# Editing a minibinder against bacterial carbonic anhydrase

The target is a bacterial carbonic anhydrase: MQESERHDGFEDGHIAPAEMYAPPRRKLAVLTCMDARIDLDALFELKLGDAHVIRNAGGIATEDAIRSLAASQRLLETEEILVVQHTDCGVHRINPLEFAAQVGADTGETPDWDVPVTDSPATTLALTLEILRNSKAIPHRDRIRGSVLDLASGDLIDEDAVGS

The starting minibinder is: SQELLEIGKEFLRRKAKKTFENIDEFKKTGKHSYLRKAIDELMHLHLLYLSFMNDEETYKIFKDDPILDESENAIKIAKKTIKELQ

Predicted structure:
């Protein structure tokens, strides 16, 4: 009974990490920004072992993020993806082109990678969801959803409410 | 600025180039890994294009240059080509 029961046996928060079944209990992967102010446990009541968490600059569907989400689903049994964008609460962000120009000025070579975010988290969310929903590397694309976290209030705004 | 315009054009053109190179490599070899790479590159080209179109300050950089129209056409052609190859 070892393989089939591993999925159900890890709801007790006293289990040591090495004894936990590696696939996440909620079959969930979260893609979000690396911003240190985002507290996923508080937002989604995540416990150790509940979900994969993938974080990068901007919370966007980079090649590495897609690779991680594909491995999450194909190798580690997740079936749902949640994308969380966030507001920057009145702080203007450096334009991605200006960021690339600054790196180029410092290093003598403009980077061949980009961070294509906007100052609109709703727009960035919509673009990120479109990429993931069209990536065939991700077999379960019917359960991809998104929200915008308002950092000032702590409120989550569902993609349907921000998509207009 | 002219510098930001050239950086953005290079990003858009590089992604389009990689998309079509992977399509060509799939056609030559039959290896579906190239088709998957082309799809991923195309989707990132599309994201970058939309990020430039949907941000007012960024759009102003490109509005008088044909690069956005060129990118839109490349996206349309690549999408059609990939659909026919699948």
């Amino acid at each position: 009974m070892q393989e089939s029961e591993r999925h159900d046996g890890f709801e007790d928060g006293h289990i040591a990490p090495a004894e936990m079944y590696a696939p996440p209990r909620r079959k969930l992967a979260v893609l979000t920004c690396m911003d240190a102010r985002i507290d996923l446990d508080a937002l989604f009541e995540l416990k150790l072992g509940d979900a994969h968490v993938i974080r990068n600059a901007g919370g966007i569907a980079t090649e590495d993020a897609i690779r991680s989400l594909a491995a999450s689903q194909r190798l580690l049994e997740t079936e749902e993806i949640l994308v969380v964008q966030h507001t920057d609460c009145g702080v203007h962000r450096i334009n991605p082109l200006e960021f690339a120009a600054q790196v180029g000025a410092d290093t003598g070579e403009t980077p061949d990678w980009d961070v294509p975010v906007t100052d609109s988290p709703a727009t960035t969310l919509a673009l990120t969801l479109e990429i993931l929903r069209n990536s065939k590397a991700i077999p379960h694309r019917d359960r991809i959803r998104g929200s915008v976290l308002d950092l000032a209030s702590g409120d989550l705004i569902d993609e349907d409410a921000v998509g207009s | 600025s002219q510098e930001l315009l050239e950086i953005g054009k290079e990003f858009l053109r590089r992604k389009a180039k990689k998309t079509f190179e992977n399509i060509d490599e799939f056609k030559k070899t039959g290896k579906h890994s190239y088709l998957r790479k082309a799809i991923d590159e195309l989707m990132h080209l599309h994201l970058l294009y939309l990020s430039f179109m949907n941000d007012e300050e960024t759009y102003k950089i490109f509005k008088d240059d044909p690069i956005l129209d060129e990118s839109e056409n490349a996206i349309k052609i690549a999408k059609k080509t990939i659909k026919e190859l699948q």

All structures and binding changes here are computed predictions for each variant, not measurements.

## Helix 3 and the start of helix 1

Round 1 makes the edit Thr58Tyr in binder helix 3. The starting design cannot be placed reliably on the target, so Thr58 has no assignable partners. Predicted binding holds steady. The variant's placement is just as uncertain, and the start remains the incumbent, the best design so far.

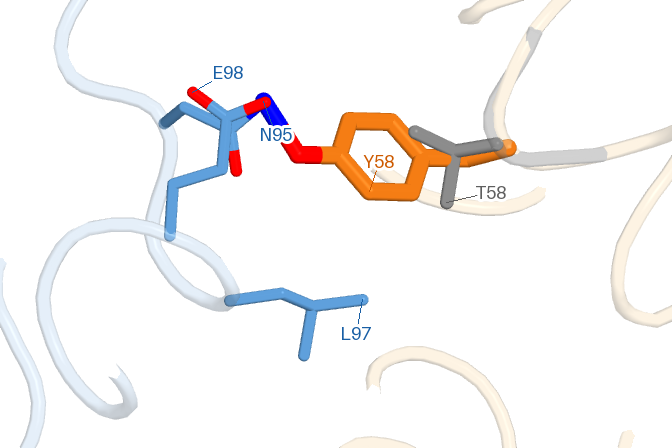
Thr58Tyr near target Asn95, Leu97 and Glu98 (blue), with the old side chain (gray) overlaid on the pose of the new (orange). Each close-up shows one of several predicted models, with close polar atoms joined by dashes; the discussion ignores those that don't recur across predictions.

Round 2 tries Leu4Gln+Ile39Leu in helices 1 and 2, again with no dependable contacts beforehand. This variant's predicted binding is on par with the incumbent's. It also finds no settled pose, leaving no chemistry to interpret, and neither edit is kept.

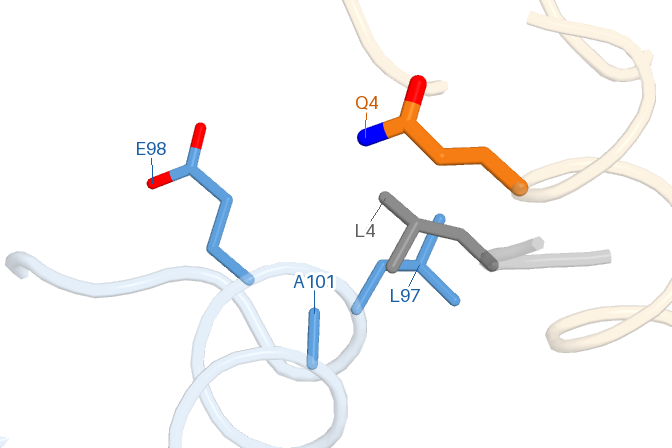
Leu4Gln beside target Leu97, Glu98 and Ala101.

## Helix 2 and the loop after it

Round 3 applies Ile39Met+His46Ile to two helix 2 residues whose partners are still undefined. Modelled engagement improves, and this becomes the incumbent. A definite pose emerges: Met39 lies against target Glu130, Ile131 and Asn134, and Ile46 against target Leu127. The pair probably gives helix 2 a nonpolar face matching this target helix, though neither edit can be credited alone.

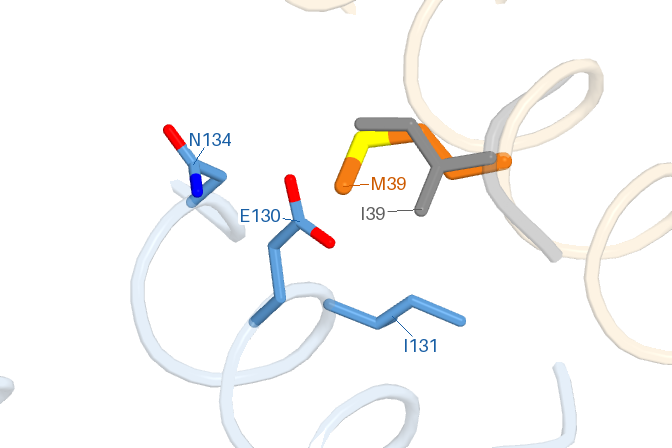
Ile39Met with target Glu130, Ile131 and Asn134, the old binder superposed on the new pose.

Round 4, Asp55Val, changes a loop residue that grazes target Arg93 and Asn95. Compared with the incumbent, the variant shows essentially no change in predicted affinity and is set aside. Val55 finds no lasting partner, which suggests a peripheral position.

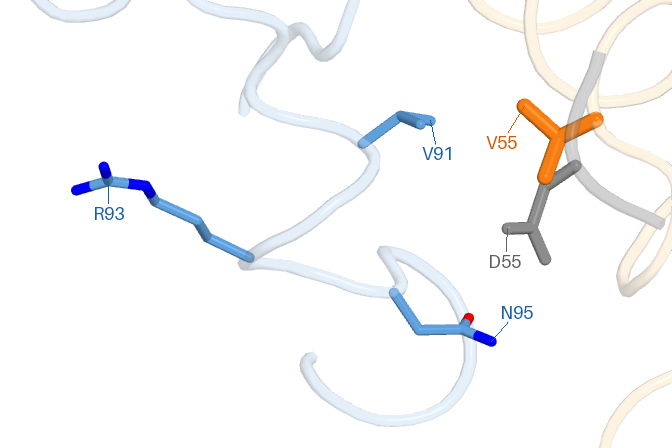
Asp55Val near target Val91, Arg93 and Asn95.

Round 5 is His32Trp+Ser51Arg. His32 rests against and hydrogen-bonds to target Lys136, while Ser51 brushes target Pro96 and Val117. Predicted binding holds steady, so the incumbent stays. Trp32 keeps only the packing, and Arg51 bonds to the target backbone at Ile94 and Val117. Binder Thr58 loses its bond to target Asn95, so gains and losses may cancel.

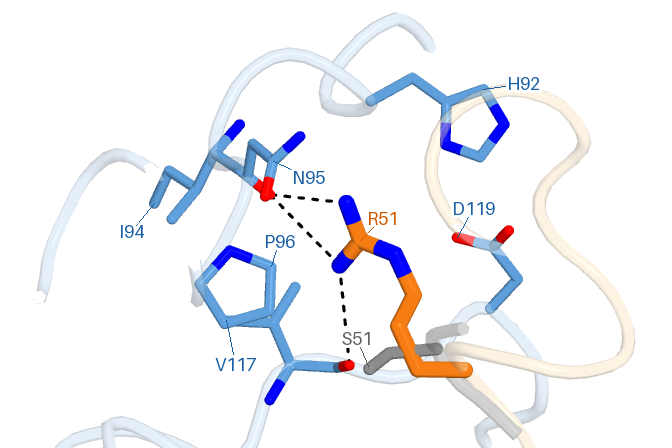
Ser51Arg among target Ile94, Pro96, Val117 and their neighbours.

Round 6 brings Leu4Val+Met43Tyr. Leu4 lies on target Leu97 and Glu98, and Met43 nestles among target Ile60, Leu127, Thr128 and Ile131. This variant's computed binding is weaker than the incumbent's, and it is dropped. No reliable pose remains. A rigid tyrosine ring may not fit where flexible methionine does, although shortening Leu4 could also contribute.

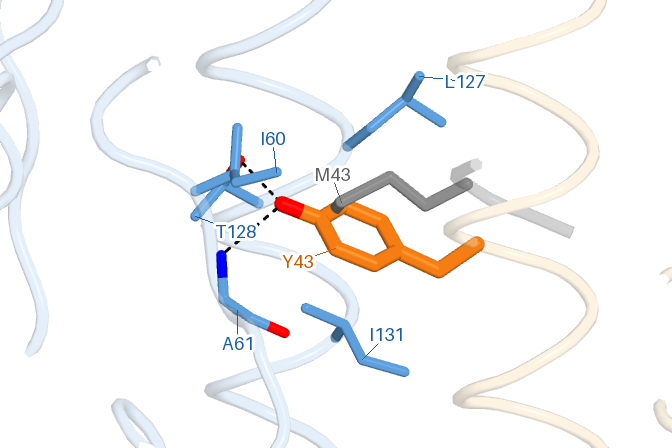
Met43Tyr with target Ile60, Leu127, Thr128 and Ile131.

Round 7 tests Gly8Tyr+Leu47Gln. Gly8, in helix 1, just reaches target Leu97, and Leu47 sits against target Thr124. Predicted engagement is sharply reduced, and the incumbent stands. The binder again has no trustworthy placement. Crowding at position 8 and a polar amide on helix 2's nonpolar face are both plausible causes.

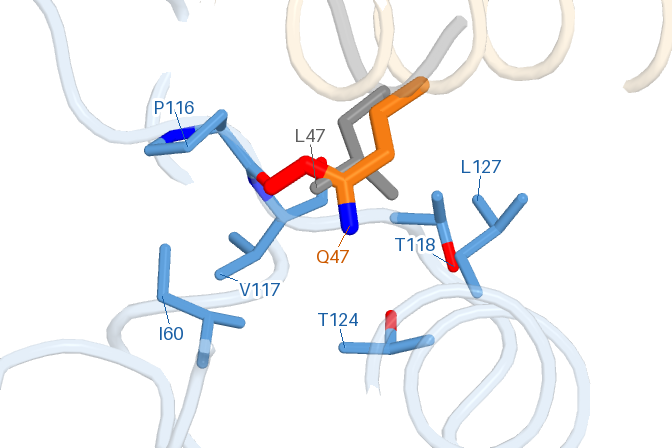
Leu47Gln near target Val117, Thr124 and Leu127.

Round 8 makes Met43Thr alone, at the site lined by target Ile60, Leu127, Thr128 and Ile131. Against the incumbent, this binder shows a loss of predicted affinity and is discarded. Thr43 reaches only Ile131, and binder Met39 loses its own contact with that residue. Threonine seems too short to fill this hydrophobic patch.

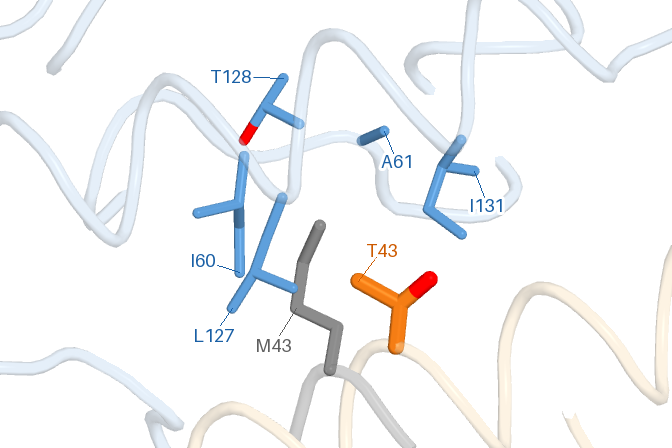
Met43Thr facing target Ile60, Leu127, Thr128 and Ile131.

Round 9, Arg36Ile, replaces an arginine that lies along target Glu63 and Ile66 and forms a salt bridge with the glutamate. Predicted binding improves greatly, giving a new incumbent. Ile36 settles against target Asn134 and Ser135. Binder His32 moves its hydrogen bond from target Lys136 to the Asn134 backbone, and binder His44 gains one to target Asp114. A shorter side chain probably lets the whole helix seat better, outweighing the salt bridge.

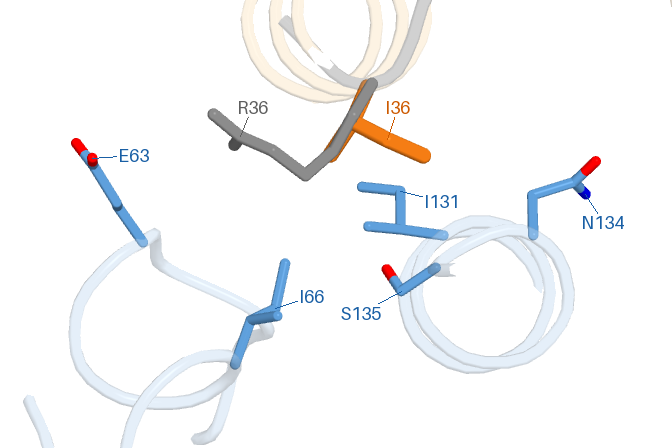
Arg36Ile with target Glu63, Ile66, Asn134 and Ser135.

## Helices 1 and 2 around target Leu97 and Asp114

Round 10 combines Gly8Phe+His44Arg. Gly8 skims target Leu97, while His44 presses on and hydrogen-bonds to target Asp114. The variant's predicted binding is far weaker than the incumbent's, and both edits are dropped. Phe8 meets Leu97, but Arg44 only grazes target Thr62, Asp114 and Pro116. The lost bond may be responsible, or the new ring may displace helix 1, which loses contacts with target Glu98 and Ala101.

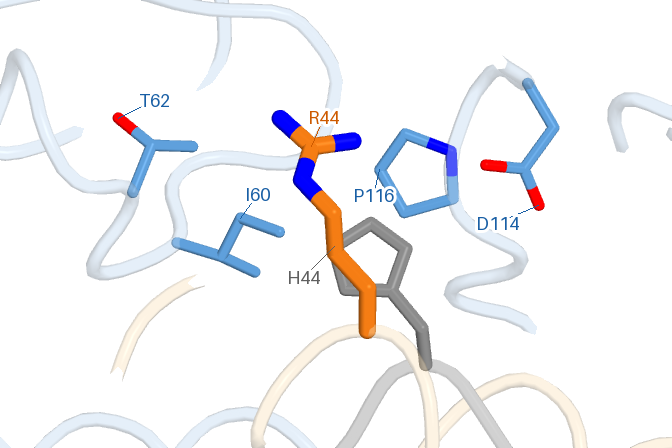
His44Arg near target Thr62, Asp114 and Pro116.

Round 11, Lys15His, alters a helix 1 lysine that is salt-bridged to target Asp114. Modelled engagement improves, and the edit joins the incumbent. His15 both hydrogen-bonds to and packs against Asp114, and binder Phe11 closes in as binder His44 and Leu48 let go. This aspartate may favor a snug polar partner at position 15 over a flexible charge.

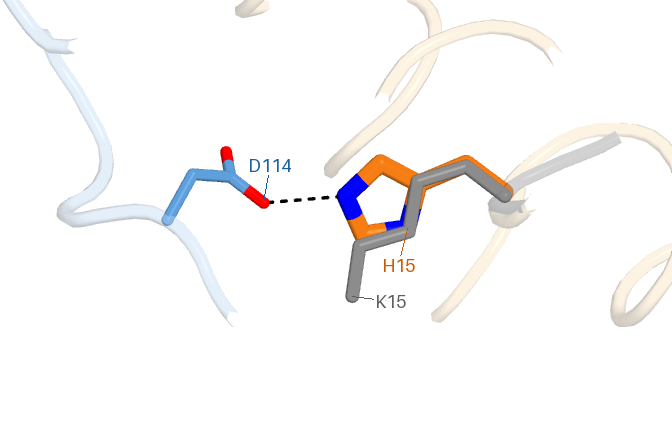
Lys15His beside target Asp114.

Round 12 is Leu4Trp+His32Glu. Leu4 contacts target Leu97 and Glu98, while His32 bonds to the target's Asn134 backbone and leans on its Lys136. Compared with the incumbent, this binder shows a large loss of predicted affinity and is not kept. Trp4 retains both partners, but Glu32 hardly reaches target Lys136 and Ala137. Glutamate normally cannot donate a hydrogen bond as histidine can, which may matter, though tryptophan's bulk is not ruled out.

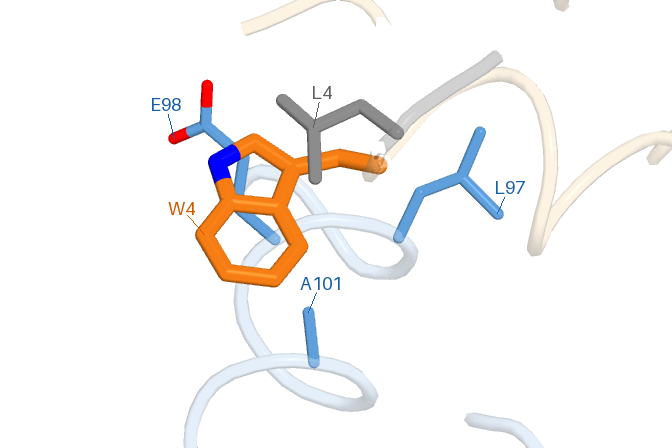
Leu4Trp with target Leu97, Glu98 and Ala101.

## The middle of helix 2

Round 13 introduces Asp40Ile+Leu48Phe. Asp40 lightly touches target Ala61 and Ile131, and Leu48 rests on target Pro96. Predicted binding improves over the incumbent, and both edits carry forward. Ile40 packs against target Glu63 and Ile131, Phe48 spans target Pro96, Asp114 and Val117, and binder Arg14 gains a salt bridge to Asp114. Added nonpolar contact and removal of a negative charge near Glu63 could both help.

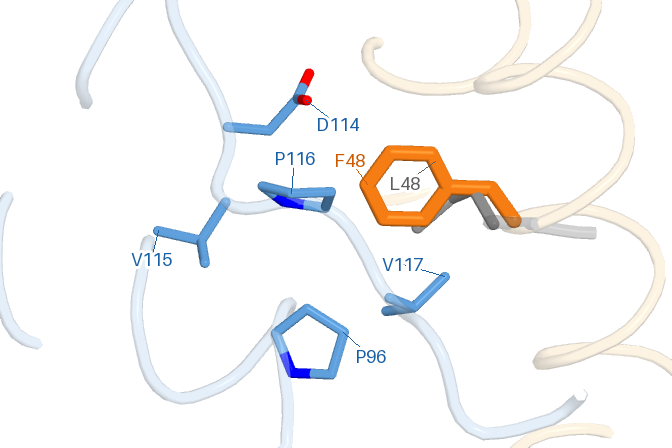
Leu48Phe with target Pro96 and the loop from Asp114 to Val117.

Round 14, Met43Asn, returns to the methionine, now contacting target Ile60, Leu127 and Ile131. This variant's computed binding is weaker than the incumbent's, so Met43 stays. Asn43 still touches Leu127 and Ile131 and adds a bond to the Leu127 backbone, but gives up Ile60. The hydrogen bond apparently cannot repay the lost hydrophobic filling.

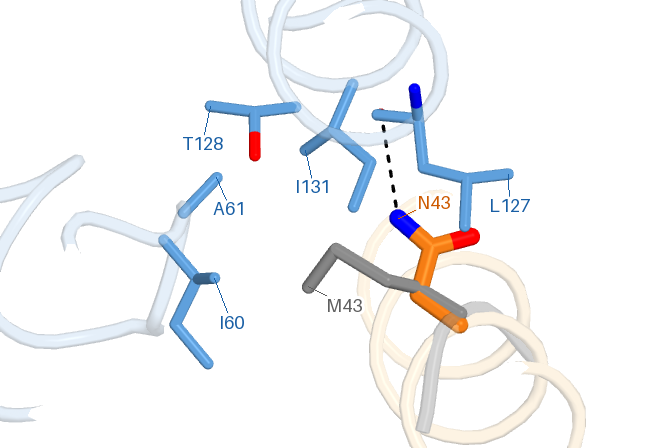
Met43Asn among target Ile60, Leu127 and Ile131.

Round 15, Phe48Asn, removes the ring lying across target Pro96, Asp114 and Val117. Predicted engagement is comparable to that of the incumbent, which is retained. Asn48 and binder His44 now both hydrogen-bond to Asp114. Polar contacts seem able to substitute for packing here, hinting that Ile40 mattered more in round 13.

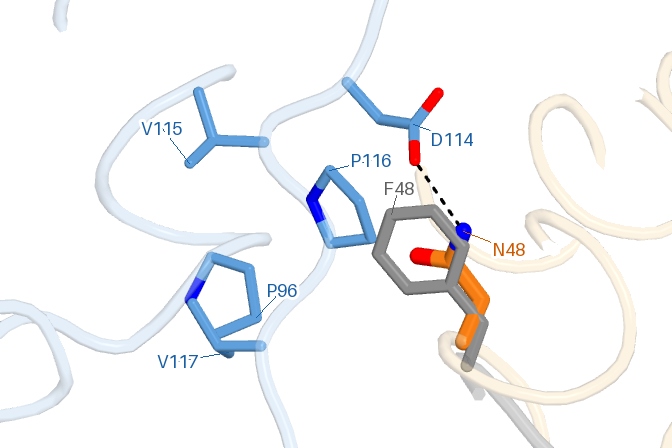
Phe48Asn beside target Pro96, Asp114 and Val117.

Round 16 pairs Ile36Asp+Phe48Leu. Ile36 touches target Asn134 and Ser135, and Phe48 covers target Pro96, Asp114 and Val117. The variant shows about the same predicted affinity as the incumbent and does not replace it. Asp36 contacts target Ile66 and hydrogen-bonds to Ser135, while Leu48 makes only glancing contacts. The benefit in round 9 may therefore owe more to shedding arginine's length or charge than to adding hydrophobicity.

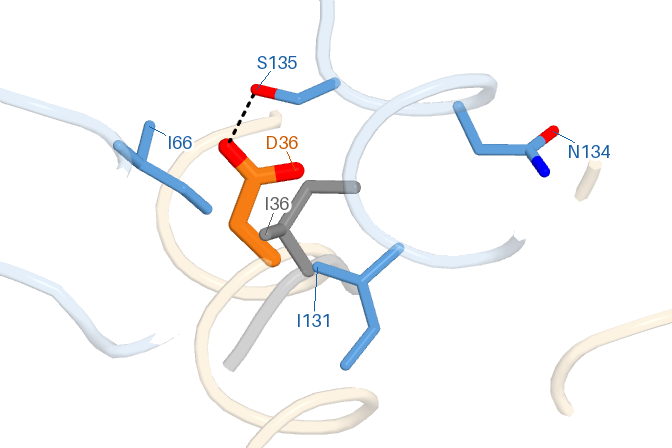
Ile36Asp with target Ile66, Asn134 and Ser135.

## The tip of helix 1

Round 17, Glu3Leu, edits a residue that scarcely reaches target Ala101. Predicted binding holds steady, and the incumbent remains. Leu3 makes the same faint contact, probably too near the rim for its chemistry to count.

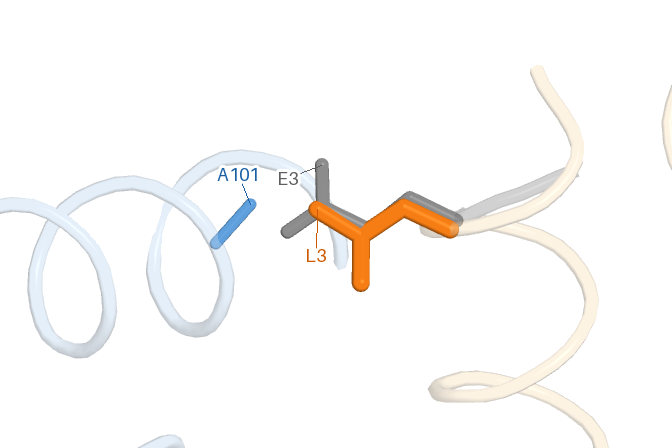
Glu3Leu near target Ala101.

## The whole interface

The best design overall comes from round 13. It carries Lys15His+Arg36Ile+Ile39Met+Asp40Ile+His46Ile+Leu48Phe and is predicted to bind far better than the start.

Its sequence is: SQELLEIGKEFLRRHAKKTFENIDEFKKTGKHSYLIKAMIELMHLILFYLSFMNDEETYKIFKDDPILDESENAIKIAKKTIKELQ

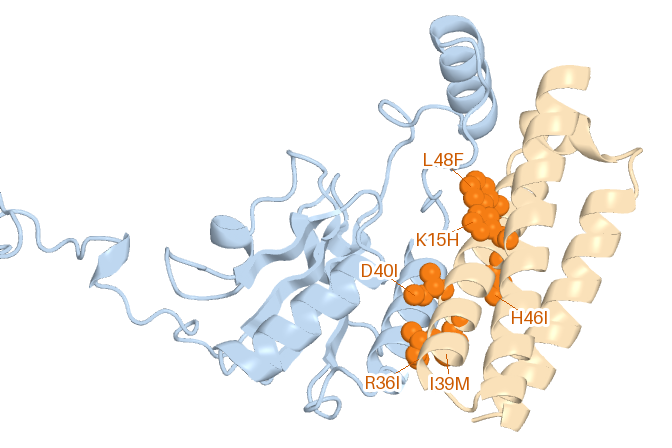
The final complex, with the target pale blue, the binder pale orange and side chains that differ from the start as orange spheres.

The predictions favor a nonpolar stripe on binder helix 2, made of Met39, Ile40, Met43, Ile46 and Leu47, laid along the target helix from Thr124 to Asn134. Position 43 does best with a long, flexible hydrophobic side chain that also reaches target Ile60. Position 36 favors something shorter than arginine, while position 48 accepts either an aromatic ring or a hydrogen-bonding amide.

On helix 1, the favored design covers target Leu97 with hydrophobic Leu4, Ile7 and Phe11, and meets target Asp114 with Arg14 and His15. Binder positions 3 and 55 appear to matter little.

The predictions argue against short polar residues at binder position 43 and arginine at 36. Tyrosine at 43, aromatics at 8, glutamine at 47, arginine at 44, glutamate at 32 and valine or tryptophan at 4 also warrant caution, though each was tried only alongside another edit. Overall, close fit appears to count for more on this surface than any single salt bridge or added hydrogen bond.